The target is a MarR family protein from Natrialbaceae.

Target sequence: MPEQLPEKVADEPPAARLVYLALEDGPMTVEEIVDCTGLSKKSIRDSGRLLENKGVLEIKTHPRDARKGQYRRHRSSW

Starting nanobody, numbered sequentially along the chain: QVQLVESGGGLVQVGGSLRLSCVVSGSISVLLLMGWYRQAPGKRREMVADIGPLGGATYAGSVKGRFTISRDNAKKTSYLQMNNVKPEDTGVYYCRLRRKKDYWGQGTQVTVSS

Backbone model:
Amino acid sequence: MPEQLPEKVADEPPAARLVYLALEDGPMTVEEIVDCTGLSKKSIRDSGRLLENKGVLEIKTHPRDARKGQYRRHRSSW
Amino acid sequence: QVQLVESGGGLVQVGGSLRLSCVVSGSISVLLLMGWYRQAPGKRREMVADIGPLGGATYAGSVKGRFTISRDNAKKTSYLQMNNVKPEDTGVYYCRLRRKKDYWGQGTQVTVSS
């Protein structure tokens, strides 16, 4: 089935929409999102903050490396 | 189950043109970064071209100006237009879809003859 964007995400800039869609596969680091989208790290981090502020994404410390962030879709937005 | 199927390979004369296609099937909602790679006999698989989900393309130096990568997201398809082909372009061409994990096609043979 095609992925649908939540209303809070559908009108955001293309980079933010793309970051959200990439996380369909589960949690990712910034490096993993770069590898599958080609976006810059700055664009991903800016998009992540925007989406986190809207409550559709959360950024947590990576379980194996506290210096890395792990991006994931926020469950409570459902 | 995600599958990538390449087509369009074959025999082409030096200086000629060929268009490769890669159709992605399976339960994914959006294509992300897609690419074309090639492997000549006895050599490692090398990147030929990548195309981002927003259309930005990157090329290996050896093909820049001769090859064009494109995509049709509605058809879940990537294309590689090969123009002015050279003998060194001979090899098996593989489609790559980059998500959290990598997906690869089985490859399509391109043979450049004089």

All structures and binding effects here are computed, not measured.

## Variant 1

Problem: Is the nanobody's Gly52Glu/Arg98Gly variant predicted to lose affinity?

Solution: Yes, by a wide margin. Arg98 in CDR3 forms a salt bridge with target Asp35, while Gly52 in CDR2 grazes target Thr37. Removing a positive charge and adding a negative one may suit this acidic target poorly, but no reliable pose emerges to confirm that.

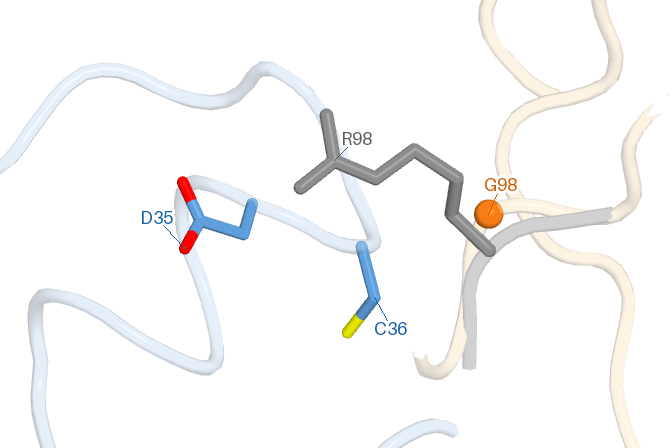
Arg98Gly overlaid on the earlier pose near target Asp35 and Cys36, with the old side chain gray, the new one orange and target residues blue. The close-ups each come from a single predicted structure, whose polar contacts are dashed; the text counts only contacts that most of the models share.

## Variant 2

Problem: Does Ser29Gly/Leu33Asp/Pro53Leu compromise predicted binding?

Solution: Yes, severely. In CDR1, Ser29 hydrogen-bonds to target Glu24 and Leu33 rests on target Cys36; Pro53 lies against target Leu18 and Thr37. The variant has no dependable pose, though placing charged aspartate at a hydrophobic contact is a plausible cost.

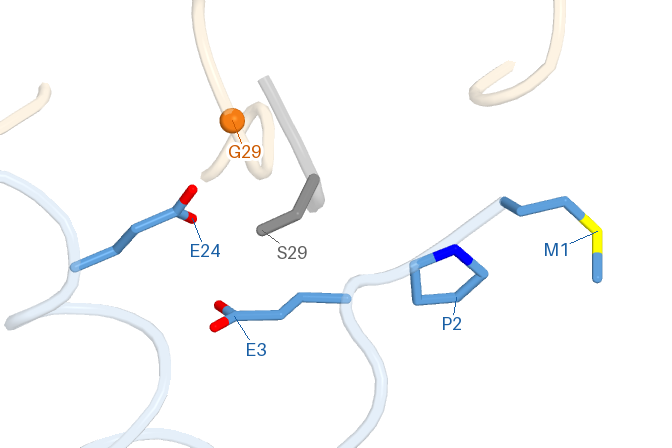
Ser29Gly near target Pro2, Glu3 and Glu24.

## Variant 3

Problem: What verdict describes the predicted binding effect of Ile28Met/Leu33Val/Arg98Phe?

Solution: Decline. Ile28 only brushes target Glu24, so shortening Leu33 beside target Cys36 or giving up the salt bridge to target Asp35 seems likelier to matter. The new contacts are too uncertain to read.

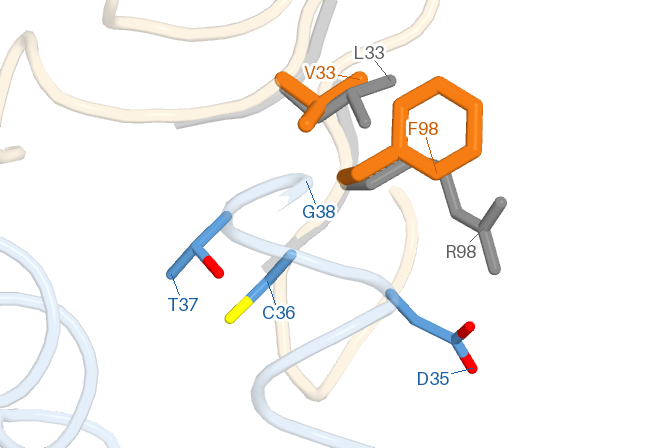
Leu33Val and Arg98Phe near target Asp35 and Cys36.

## Variant 4

Problem: Is Ser29Ile/Pro53Arg/Leu54Trp expected to lose affinity?

Solution: Yes, heavily. Isoleucine lacks the hydroxyl that bonds to target Glu24. Two bulky CDR2 side chains may also crowd target Leu18 and Pro14, where Pro53 and Leu54 sit, although no trustworthy pose is found.

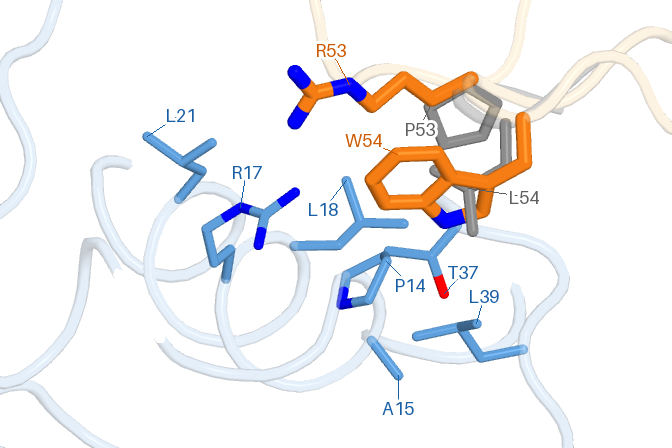
Leu54Trp and Pro53Arg overlaid on the earlier pose near target Pro14, Leu18 and Thr37.

## Variant 5

Problem: Does Leu54Phe/Thr58Asn/Arg98Lys weaken modelled binding?

Solution: No, it stays about level. Phe54 keeps the contact with target Pro14 and adds Leu18. Lys98 lies against target Asp35 and Cys36 without the salt bridge, and position 58 makes no lasting contact either way. These conservative replacements seem tolerated together, but are not kept.

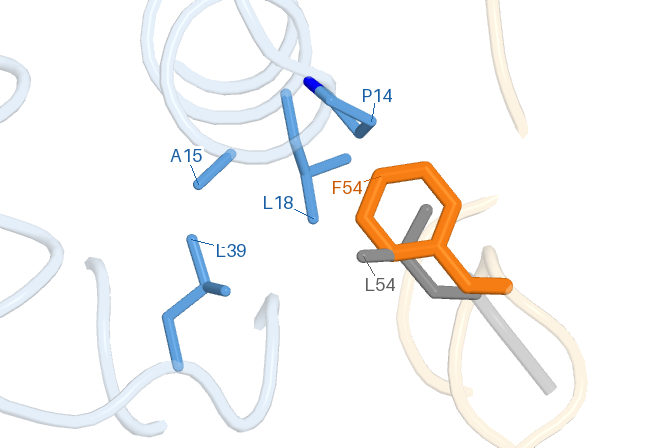
Leu54Phe near target Pro14 and Leu18.

## Variant 6

Problem: What does Ser29Asn/Gly52Lys do to predicted binding?

Solution: Improvement. Lys52 reaches target Gly38, whereas glycine only skimmed Thr37. Asn29 gives up serine's bond to target Glu24 and hardly meets Glu3. Added contact and positive charge at 52 may outweigh that loss, though neither replacement is tested alone. This becomes the working design.

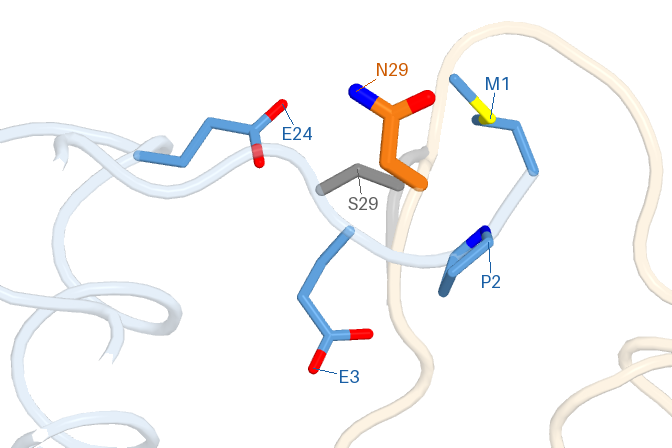
Ser29Asn near target Glu3 and Glu24.

## Variant 7

Problem: Is Asn29Ser/Leu33Tyr/Pro53Val predicted to lose affinity?

Solution: Yes, affinity is lost. Ser29 hydrogen-bonds to target Glu3 and Glu24, and Tyr33 keeps leucine's packing and backbone bond with target Cys36. Val53 holds target Leu18 but loses Thr37, which may contribute, though the contacts leave the decline largely unexplained.

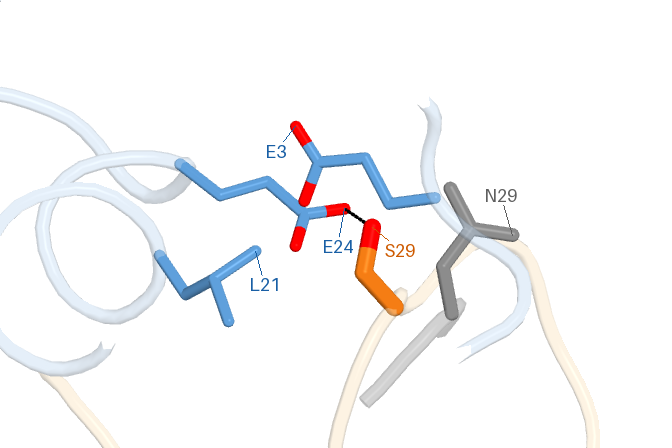
Asn29Ser near target Glu3 and Glu24.

## Variant 8

Problem: Does Asn29Gly/Pro53Phe/Arg98Met compromise predicted binding?

Solution: No, it is roughly unchanged. Gly29 and Met98 replace residues that now make only faint contact. The pose shifts: Phe53 and Leu54 gain backbone bonds to target Cys36 and Thr37, while Leu33 loses its own to Cys36. Gains and losses appear to cancel, and the working design stays.

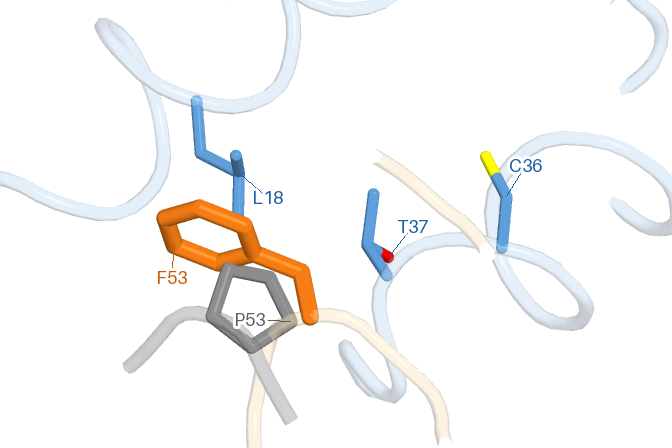
Pro53Phe near target Leu18, Cys36 and Thr37.

## Variant 9

Problem: Which word sums up the modelled binding effect of Val30Ile/Leu54Ser?

Solution: Decline, and a steep one. Ile30 keeps valine's contact with target Leu21 but not Glu3. Small, polar Ser54 leaves target Pro14 and Leu18, which leucine covered. That lost hydrophobic contact is the likelier cost, even though Arg98 regains its salt bridge.

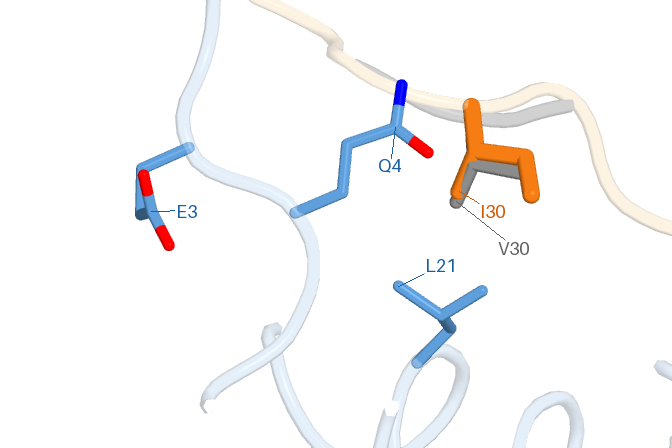
Val30Ile near target Glu3 and Leu21.

## Variant 10

Problem: Is Val30Leu/Arg99Lys/Lys100His expected to lose affinity?

Solution: Yes, greatly. Val30 touches target Leu21, Arg99 pairs with target Glu24 and Asp25, and Lys100 lies along target Asp25 and Met28. The replacements look mild, yet the variant cannot be placed reliably, so the cause is unclear.

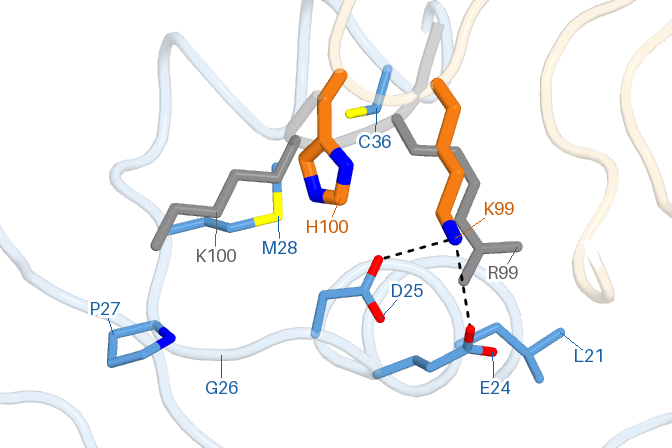
Arg99Lys and Lys100His near target Glu24, Asp25 and Met28.

## Variant 11

Problem: Does Val30Glu/Lys100Gln weaken predicted binding?

Solution: Yes, sharply, and no convincing pose remains. Glu30 would put a negative charge beside target Leu21 and Glu3, while Gln100 removes a positive one near target Asp25. Poorer charge matching is a reasonable guess.

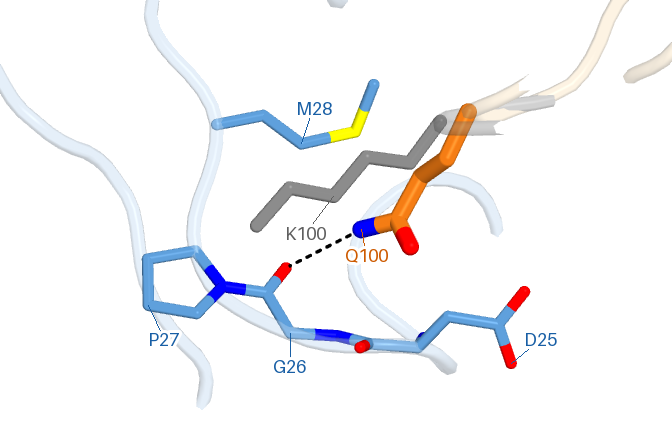
Lys100Gln near target Asp25, Pro27 and Met28.

## Variant 12

Problem: What is the computed binding effect of Val30Thr/Leu32Phe/Leu33Tyr?

Solution: Decline, a large one. Thr30 trades packing on target Leu21 for a hydrogen bond to Glu3. Phe32 spreads beyond target Ala22 and Cys36 to Leu18, Leu21 and Thr37, and Tyr33 adds target Gly38. More contact evidently need not mean better fit; the rings may crowd these helices.

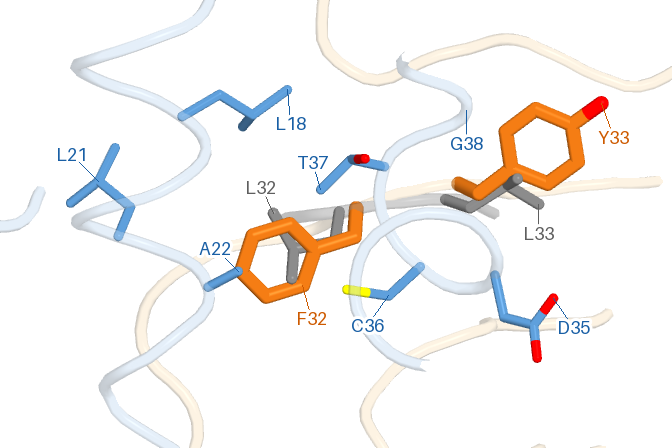
Leu32Phe and Leu33Tyr near target Leu21, Ala22 and Cys36.

## Variant 13

Problem: Is Leu32Phe/Pro53Leu predicted to lose affinity?

Solution: Yes, substantially. Leu32 fits against target Ala22 and Cys36, and Pro53 against target Leu18 and Thr37. Enlarging both may overfill this patch, though there is no credible pose to inspect.

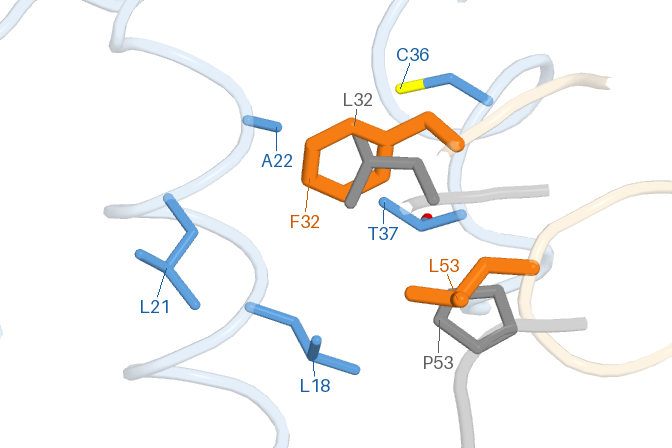
Leu32Phe and Pro53Leu near target Leu18, Ala22, Cys36 and Thr37.

## Variant 14

Problem: Does Asn29Ser/Lys52Thr/Pro53Ala compromise modelled binding?

Solution: No, it strengthens it. Ser29 bonds to target Glu3 and Glu24, and Thr52 to the backbone of target Thr37. Alanine supplies the backbone NH that proline lacks, and position 53 now bonds to target Cys36. Leu54 leaves target Pro14 for Leu39 and a backbone bond with Thr37. This backbone pairing probably helps, but variant 8 formed it without a net gain. All three replacements enter the working design.

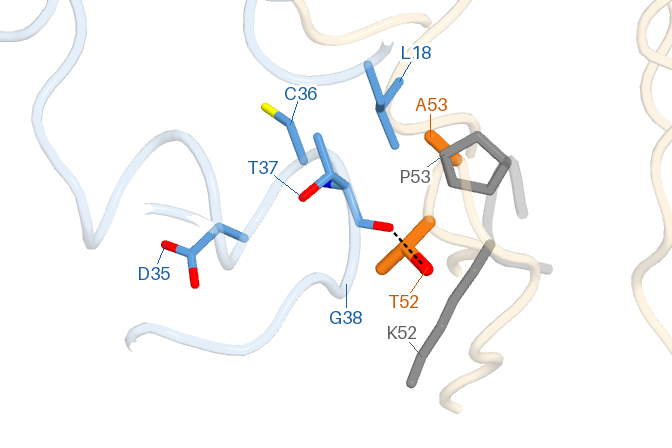
Pro53Ala and Lys52Thr near target Cys36, Thr37 and Gly38.

## Variant 15

Problem: What verdict describes the predicted binding effect of Thr52Asn/Arg99Asn/Lys100Tyr?

Solution: Improvement. Asn52 stays against target Thr37 and Gly38 without threonine's hydrogen bond, and Asn99 abandons the salt bridges to target Glu24 and Asp25. Tyr100 lies across target Asp25, Gly26 and Pro27, and Leu54 adds target Gly38. A flat ring on that loop may be worth more than the lost polar bonds. The three replacements are carried forward together.

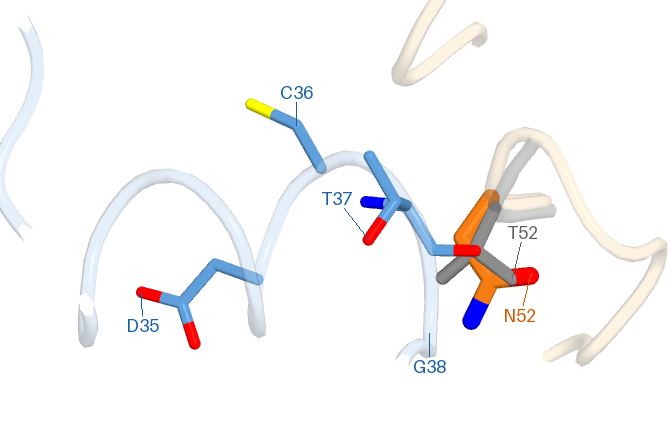
Thr52Asn near target Thr37 and Gly38.

## Variant 16

Problem: Is Leu33Phe/Ala53Pro expected to lose affinity?

Solution: Yes, by a large amount, with no reliable pose. Proline cannot donate Ala53's backbone bond to target Cys36, and phenylalanine adds bulk where Leu33 meets that same residue. Earlier designs accommodate Pro53, so it may not be the whole cause.

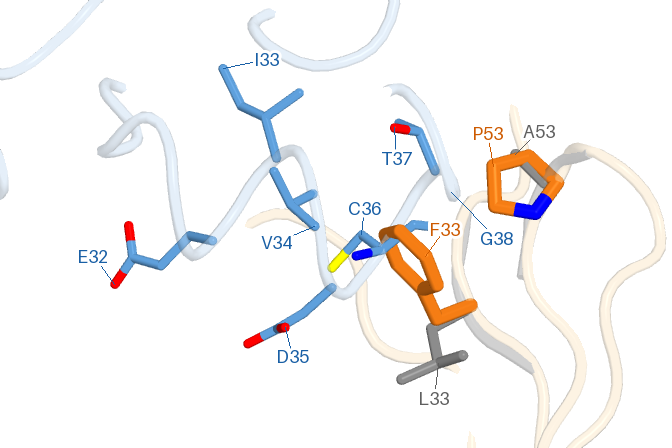
Ala53Pro and Leu33Phe overlaid on the earlier pose near target Cys36 and Thr37.

## Variant 17

Problem: Does Ser29Arg/Tyr100Leu compromise predicted binding?

Solution: Yes, badly. Arg29 exchanges serine's hydrogen bonds to target Glu3 and Glu24 for a salt bridge to Glu24 and a bond to the Gln4 backbone, but approaches positively charged target Arg73. Leu100 keeps target Asp25 and Gly26 while losing Pro27. Repulsion and reduced packing could both contribute.

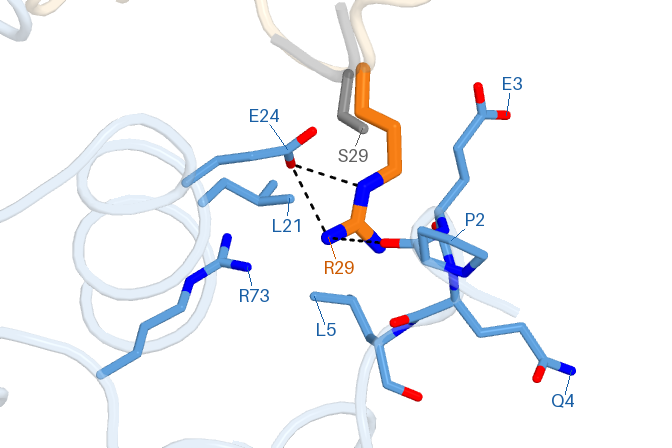
Ser29Arg near target Glu3, Glu24 and Arg73.

## What the target wants

The best design is variant 15, which carries Gly52Asn, Pro53Ala, Arg99Asn and Lys100Tyr. It has a confidently modelled interface and is predicted to bind far better than the starting nanobody.

Final sequence: QVQLVESGGGLVQVGGSLRLSCVVSGSISVLLLMGWYRQAPGKRREMVADINALGGATYAGSVKGRFTISRDNAKKTSYLQMNNVKPEDTGVYYCRLRNYKDYWGQGTQVTVSS

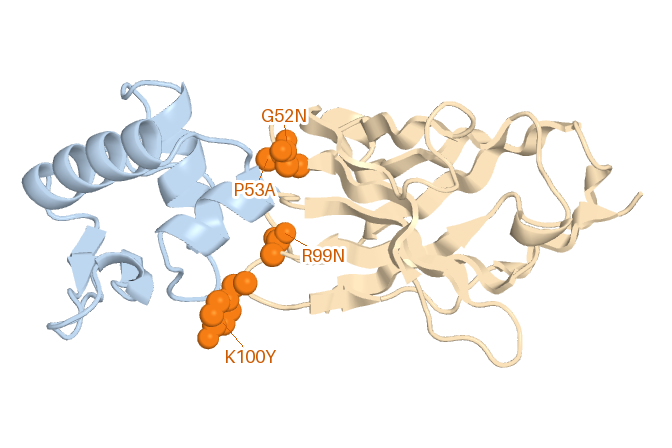
The final complex, with the target pale blue, the binder pale orange and side chains that differ from the start as orange spheres.

The predictions favor moderately sized aliphatic residues in CDR1: Val30, Leu32 and Leu33 cover target Leu21, Ala22 and Cys36. Beside them, a small polar residue such as Ser29 suits target Glu3 and Glu24.

In CDR2, they favor a polar side chain at 52, alanine at 53 and a hydrophobic residue at 54, with the backbone paired to target Cys36 and Thr37. In CDR3, they favor tyrosine at 100 over target Asp25 to Pro27, while the salt bridges from 98 and 99 appear dispensable.

Because every variant combines replacements, the warnings are tentative. The predictions disfavor replacing Val30, aromatic rings at 32 or 33, serine at 54, arginine at 29, and new acidic residues facing this already acidic surface.